A nanobody against the bacterial nucleoid-associated protein H0W96_08960

The surface this nanobody covers on H0W96_08960 is made of helices and loops rich in methionine and leucine, with glutamines and aspartates offering hydrogen bonds among them.

Target sequence: MPQPNMNQMMQQVQKMQKDMMAAQEQLANETVSSSAGGGMVTVTVTGDLVVKDIKIDPQAIDPEDPELLQDMVLAAVNEAIRQAQEMAANKMGGLTGGLDLGGLGGLGLGM

Starting nanobody: EVQLVESGGGLVQPGGSLTLSCAASGFPVLLYIVAWYRQAPGKKRELVAGILPGGKINYMDSVKGRFTISRDNAKNSVYLQMNSLRAEDTAVYYCARLDLLDLITGEGAHWGQGTLVTVSS

Every structure and outcome here is a computed view of the interface, with no laboratory measurement behind it.

Initially, the binder's first binding loop, CDR1, lies around target Gln24 and Leu49. CDR2 covers the target from Met92 to Leu101, and CDR3 follows its helix from Met10 to Met20. Each mutant is made from, and compared with, the best design so far, called the parent sequence. Only an improvement replaces it.

1. Q: Is the P53L mutant expected to keep, gain or lose binding? A: It is likely to lose a great deal. Binder Pro53, in CDR2, rests against target Met92 and Thr96. With leucine, the binder cannot be placed reliably, suggesting that proline's compact ring shapes this turn.

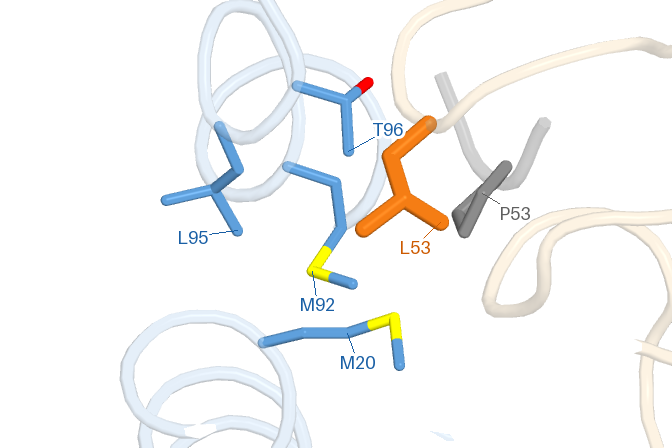
P53L beside target Met92 and Thr96, with the old side chain gray, the new one orange and target residues blue. Dashes in these pictures mark polar contacts in a single prediction; the text counts only contacts that most of the models share.

2. Q: Does P53K/N58F/L100I/I104Y make a better binder? A: No, it is predicted to be far worse. The changes replace binder Pro53, remove Asn58's hydrogen bond to target Asp100, and reshape CDR3 side chains lying along the target's Met10 to Met20 helix. No dependable complex emerges, and the blame cannot be divided.

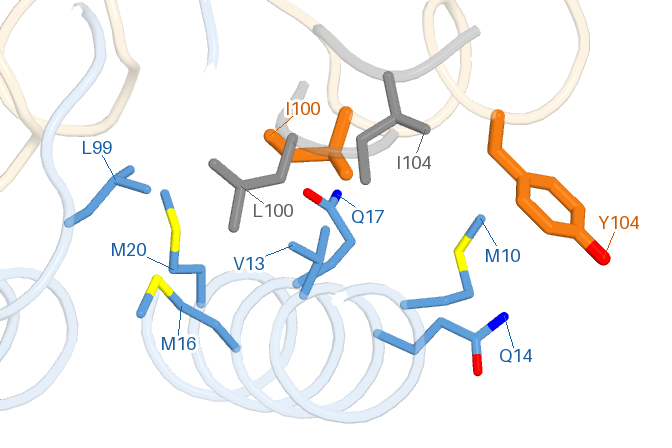
L100I and I104Y, overlaid on the parent's pose, near target Met10, Val13 and Met20.

3. Q: Does L31I/Y32P help, hurt or do neither? A: It hurts predicted binding badly. In CDR1, Leu31 makes a backbone hydrogen bond to target Gln24, which binder Tyr32 also touches. The mutant's placement is uncertain; either the branched isoleucine or the rigid proline might distort this backbone.

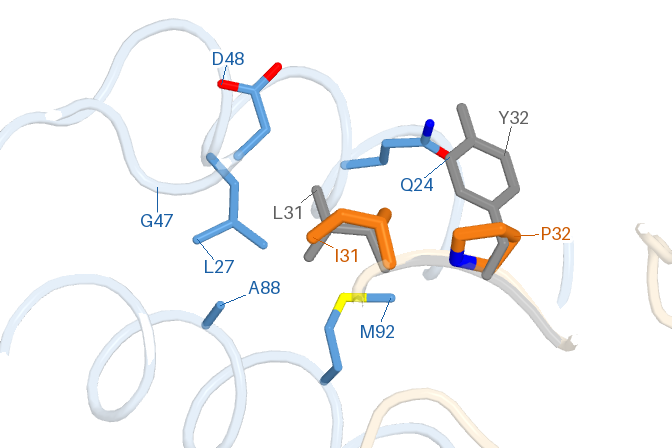
L31I/Y32P near target Gln24, Leu27 and Asp48.

4. Q: How would T105L/A109K change engagement with the target? A: It strengthens modelled engagement, and both changes enter the parent sequence. Neither CDR3 position holds a lasting target contact before or after, and binder Trp111 loses touch with target Met111. The contacts do not explain the gain.

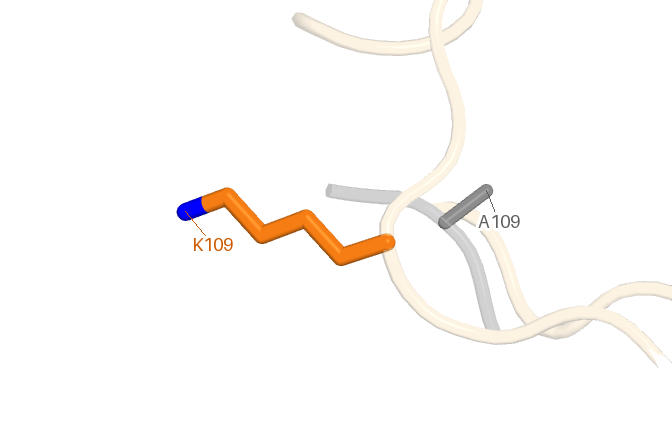
A109K, with no target residue close enough to draw.

5. Q: Is L30I/D99F favourable or unfavourable for binding? A: Strongly unfavourable, as modelled. Binder position 30 trades target Leu49 and Ala88 for Gln85, while neighbouring Leu31 loses target Leu27. In CDR3, Phe99 meets target Gln17 more fully than aspartate does. Lost hydrophobic packing in CDR1 may outweigh that addition, though neither change is tested alone.

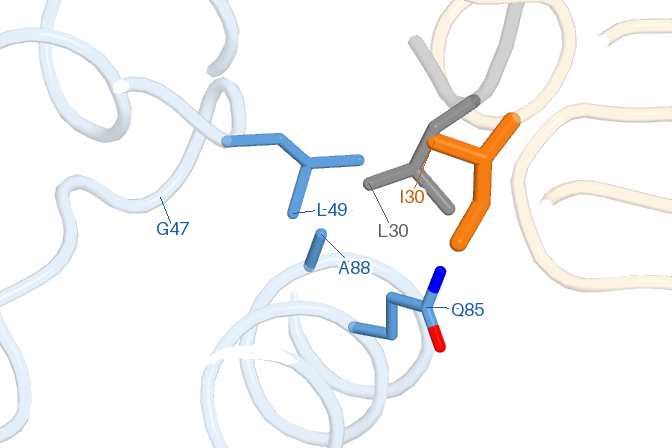
L30I near target Leu49, Gln85 and Ala88.

6. Q: Should I104V keep, gain or lose binding? A: It is likely to keep it, and the parent sequence stays. The smaller valine in CDR3 gives up target Leu109 but still reaches Met10 and Val13, which apparently suffices.

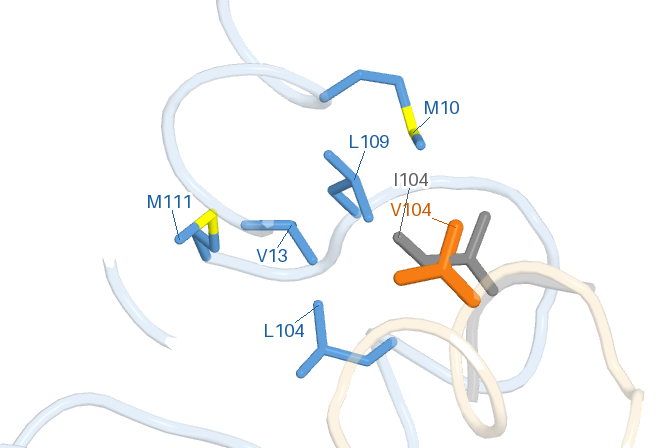
I104V near target Met10, Val13 and Leu109.

7. Q: Does L101V improve the binder? A: No, the prediction is about the same, so it is not adopted. Binder Leu101 only grazes target Met10, and valine merely brushes the same helix, so little packing seems to be at stake.

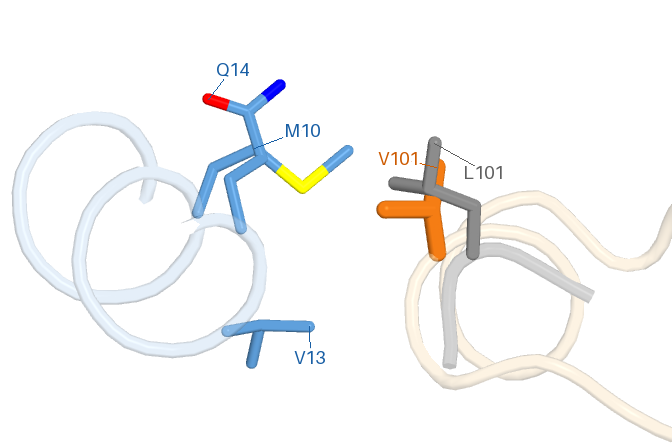
L101V near target Met10, Val13 and Gln14.

8. Q: Is K109A helpful, harmful or neutral? A: Harmful to predicted binding, so binder Lys109 stays. This reversal leaves Leu105 in place, indicating that the lysine itself contributes. Neither lysine nor alanine steadily touches the target, leaving the reason open.

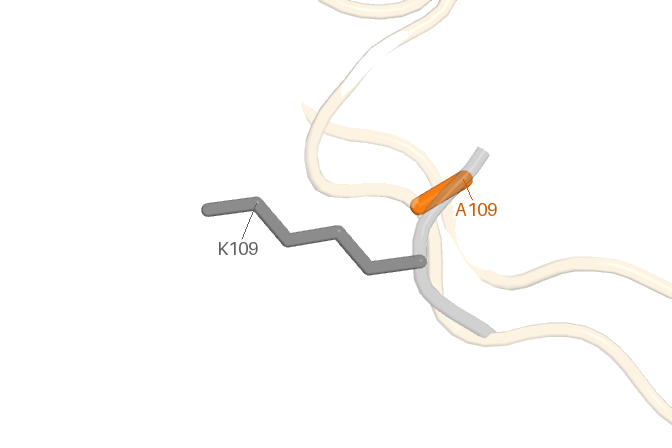
K109A, with no target residue near enough to show.

9. Q: What would V34I/L101V/I104V/G108I do to engagement? A: It is predicted to strengthen it, and all four changes carry forward. Binder Val101 now lies against target Gln14 and Gln17, hydrogen bonding to the latter through its backbone. Binder Val104 keeps target Met10 and Val13, exchanges Leu109 for Leu104, and bonds backbone to backbone with target Gly108. Each valine is neutral alone, so the gain may come from their pairing or from the isoleucines, which make no lasting target contact.

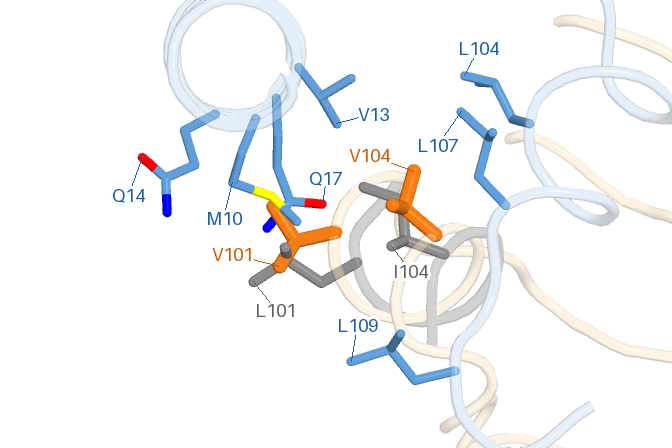
I104V and L101V near target Met10, Val13, Gln14 and Gln17.

10. Q: Does P53L/V101W/V104M/L105G favour binding? A: It is computed to be very unfavourable, with no trustworthy placement. Larger side chains replace the CDR3 valines, and glycine removes a side chain touching target Met10. P53L is already damaging alone, so these other changes are hard to judge.

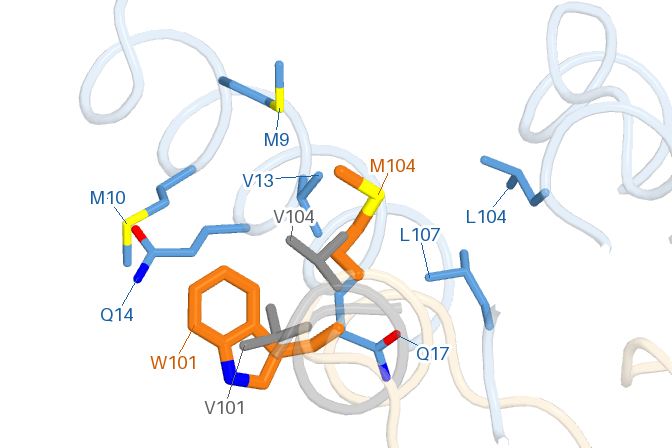
V104M and V101W near target Met10, Val13 and Gln17.

11. Q: Is V101E expected to keep, gain or lose binding? A: A large loss is likely. Binder Glu101 still hydrogen bonds to target Gln17 but lacks valine's packing against Gln14. Binder Leu98 and Leu105 also lose target Leu101 and Met10, respectively. Polar contacts seem a poor substitute for that snug fit.

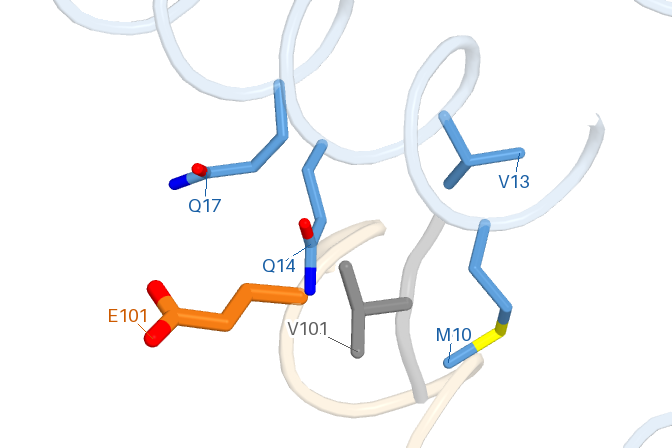
V101E near target Gln14 and Gln17.

12. Q: Does L100R make a better binder? A: No, a much worse one in the prediction. Binder Leu100 nestles among target Met16, Met20 and Leu99. Arginine retains only target Gln17, and the binder shifts position, probably because this greasy pocket cannot accommodate a charge.

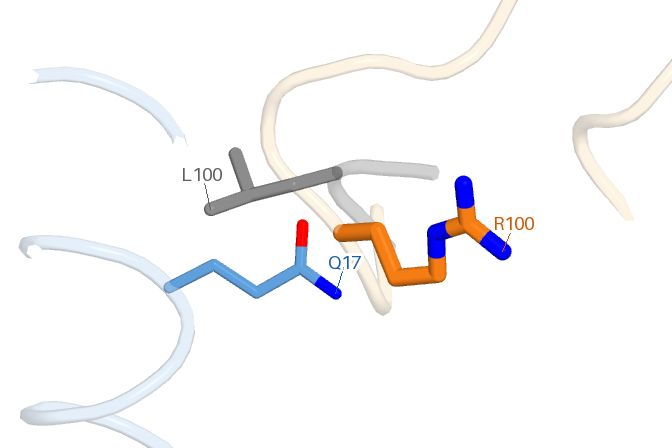
L100R near target Gln17, with the old binder overlaid on the new pose.

13. Q: Does Y32R/G50V/K56R/G106V help, hurt or do neither? A: It severely hurts modelled binding, leaving no reliable complex. In the parent, binder Tyr32 touches target Gln24, and binder Lys56 bonds to the backbone of target Leu99. Binder Gly50 sits close to target Leu101, where valine might crowd the interface, but no change is isolated.

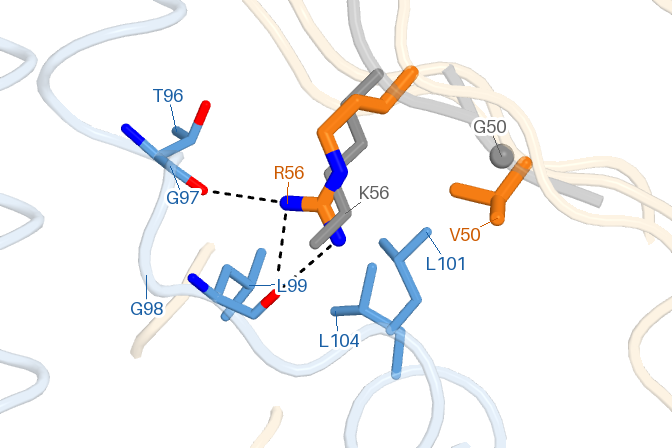
K56R and G50V near target Gly97, Leu99 and Leu101.

14. Q: How would L52I/L100Q alter engagement? A: It is expected to weaken it sharply. Binder Leu52 covers target Leu99 and Leu101, while binder Leu100 fills the methionine pocket. The mutant finds no convincing position. Polar glutamine may suit that pocket as poorly as arginine, though L52I could contribute.

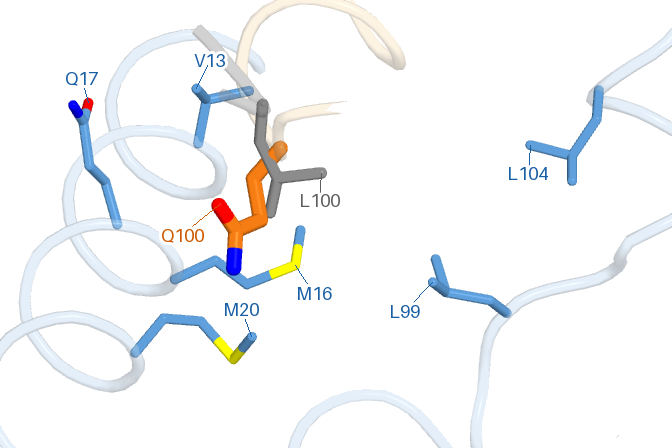
L100Q near target Met16, Met20 and Leu99.

15. Q: Is G54I/V104A favourable or unfavourable? A: Highly unfavourable in the prediction, with the binding mode unresolved. Binder Gly54 skims the target helix around Gly93, where isoleucine may not fit. Alanine may also be too short to replace binder Val104 against target Met10 and Val13.

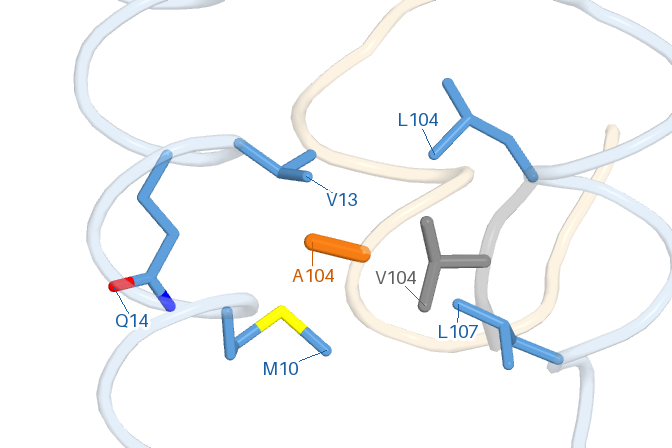
V104A, overlaid on the parent's pose, near target Met10, Val13 and Leu104.

16. Q: Should P53V keep, gain or lose binding? A: It is likely to lose heavily. Binder Pro53 sits against target Met92, and valine, like leucine, yields no reliable placement. Both are hydrophobic, so proline's shape or backbone constraint is probably what matters.

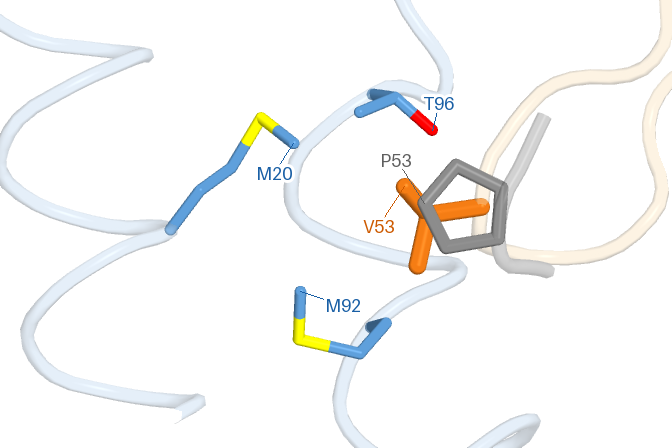
P53V near target Met20, Met92 and Thr96.

17. Q: Does I57P improve the binder? A: Yes, predicted binding improves, and Pro57 joins the parent sequence. Neither residue at this CDR2 position steadily touches the target. However, binder Leu52 and Pro53 gain target Thr96, and framework Met60 reaches target Gly102. Proline may settle the loop enough to offset the hydrogen bonds lost from binder Lys56 to target Leu99 and from binder Val101 to target Gln17.

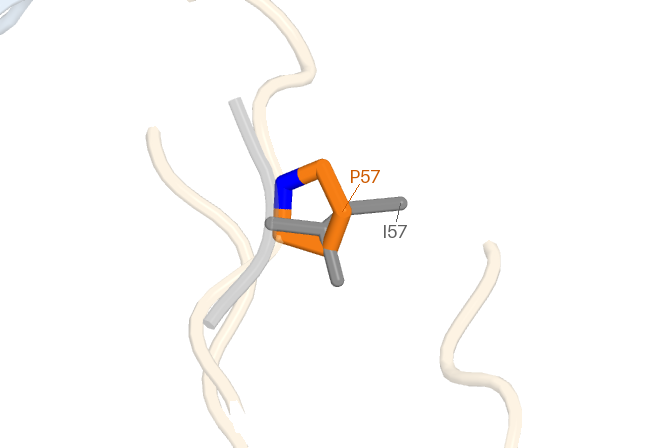
I57P, with no target residue close enough to draw.

18. Q: Is L31Y/L52T helpful, harmful or neutral? A: Very harmful, as modelled. Binder Tyr31 reaches target Leu27, Met92 and the Gly47 backbone, but the backbone hydrogen bond to target Gln24 disappears. Binder Thr52 only brushes target Thr96, Leu99 and Leu101, which leucine covers. Either loss could matter.

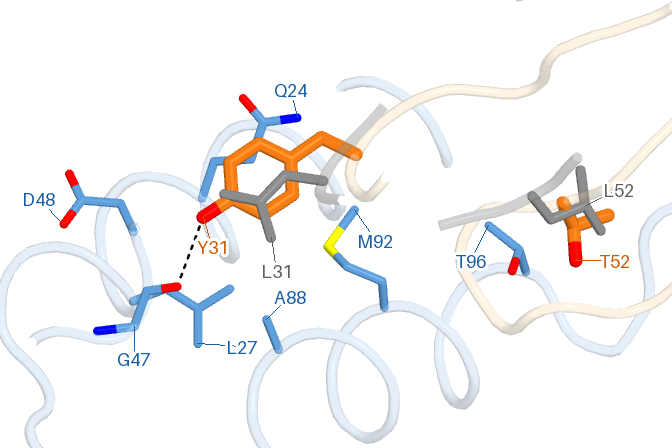
L31Y/L52T near target Gln24, Gly47, Met92 and Thr96.

19. Q: How would I33V/L98I/D99R/L103Q change engagement? A: It greatly weakens predicted engagement. Binder Val33 no longer reaches target Met20, and binder Arg99 lacks aspartate's hydrogen bond to target Gln17. In CDR3, Ile98 and Gln103 scarcely meet target Leu101, which both leucines contact. The losses may be cumulative.

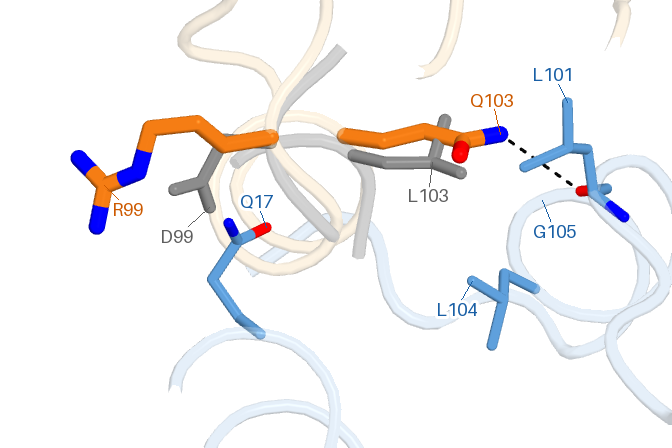
L103Q and D99R near target Gln17, Leu101 and Leu104.

The best design is mutant 17, carrying V34I/I57P/L101V/I104V/T105L/G108I/A109K. Its interface is confidently modelled, and it is predicted to bind far better than the start.

Final sequence: EVQLVESGGGLVQPGGSLTLSCAASGFPVLLYIIAWYRQAPGKKRELVAGILPGGKPNYMDSVKGRFTISRDNAKNSVYLQMNSLRAEDTAVYYCARLDLVDLVLGEIKHWGQGTLVTVSS

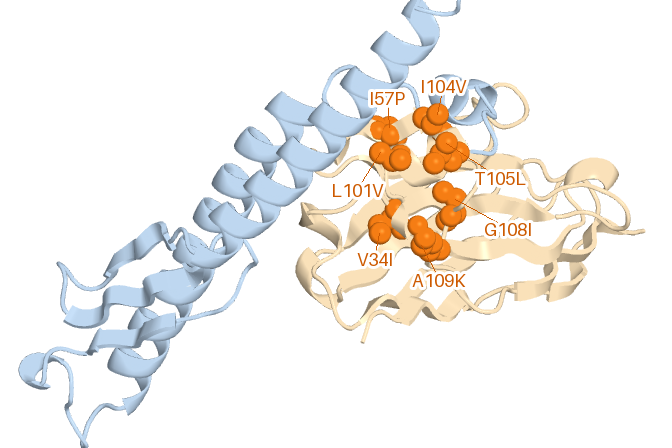
The final complex, with the target pale blue, the binder pale orange and side chains that differ from the start as orange spheres.

What does this target want? The predictions favour closely fitted hydrophobic side chains: binder Leu100 between target Met16, Met20 and Leu99, and binder Ile33, Leu47, Leu52, Leu98 and Leu103 around target Leu101. Binder Val101, Val104 and Leu105 line the target helix from Met10 to Gln14, while binder Pro53 meets target Met92 and Thr96, and binder Leu30 meets target Leu49.

Hydrogen bonds frame this packing. Target Gln24 pairs with the backbone of binder Leu31, target Gln17 with binder Asp99 and the Leu100 backbone, and the target's backbone with binder Lys56 and Asn58. The predictions also favour binder Pro57 and Lys109, although neither makes a steady contact.

They argue against replacing Pro53 with leucine or valine, or putting arginine at binder position 100 or glutamate at 101. More tentatively, since the evidence comes from combined changes, they disfavour enlarging the CDR2 glycines, disturbing CDR1 near target Gln24, or making the binder's interface leucines polar.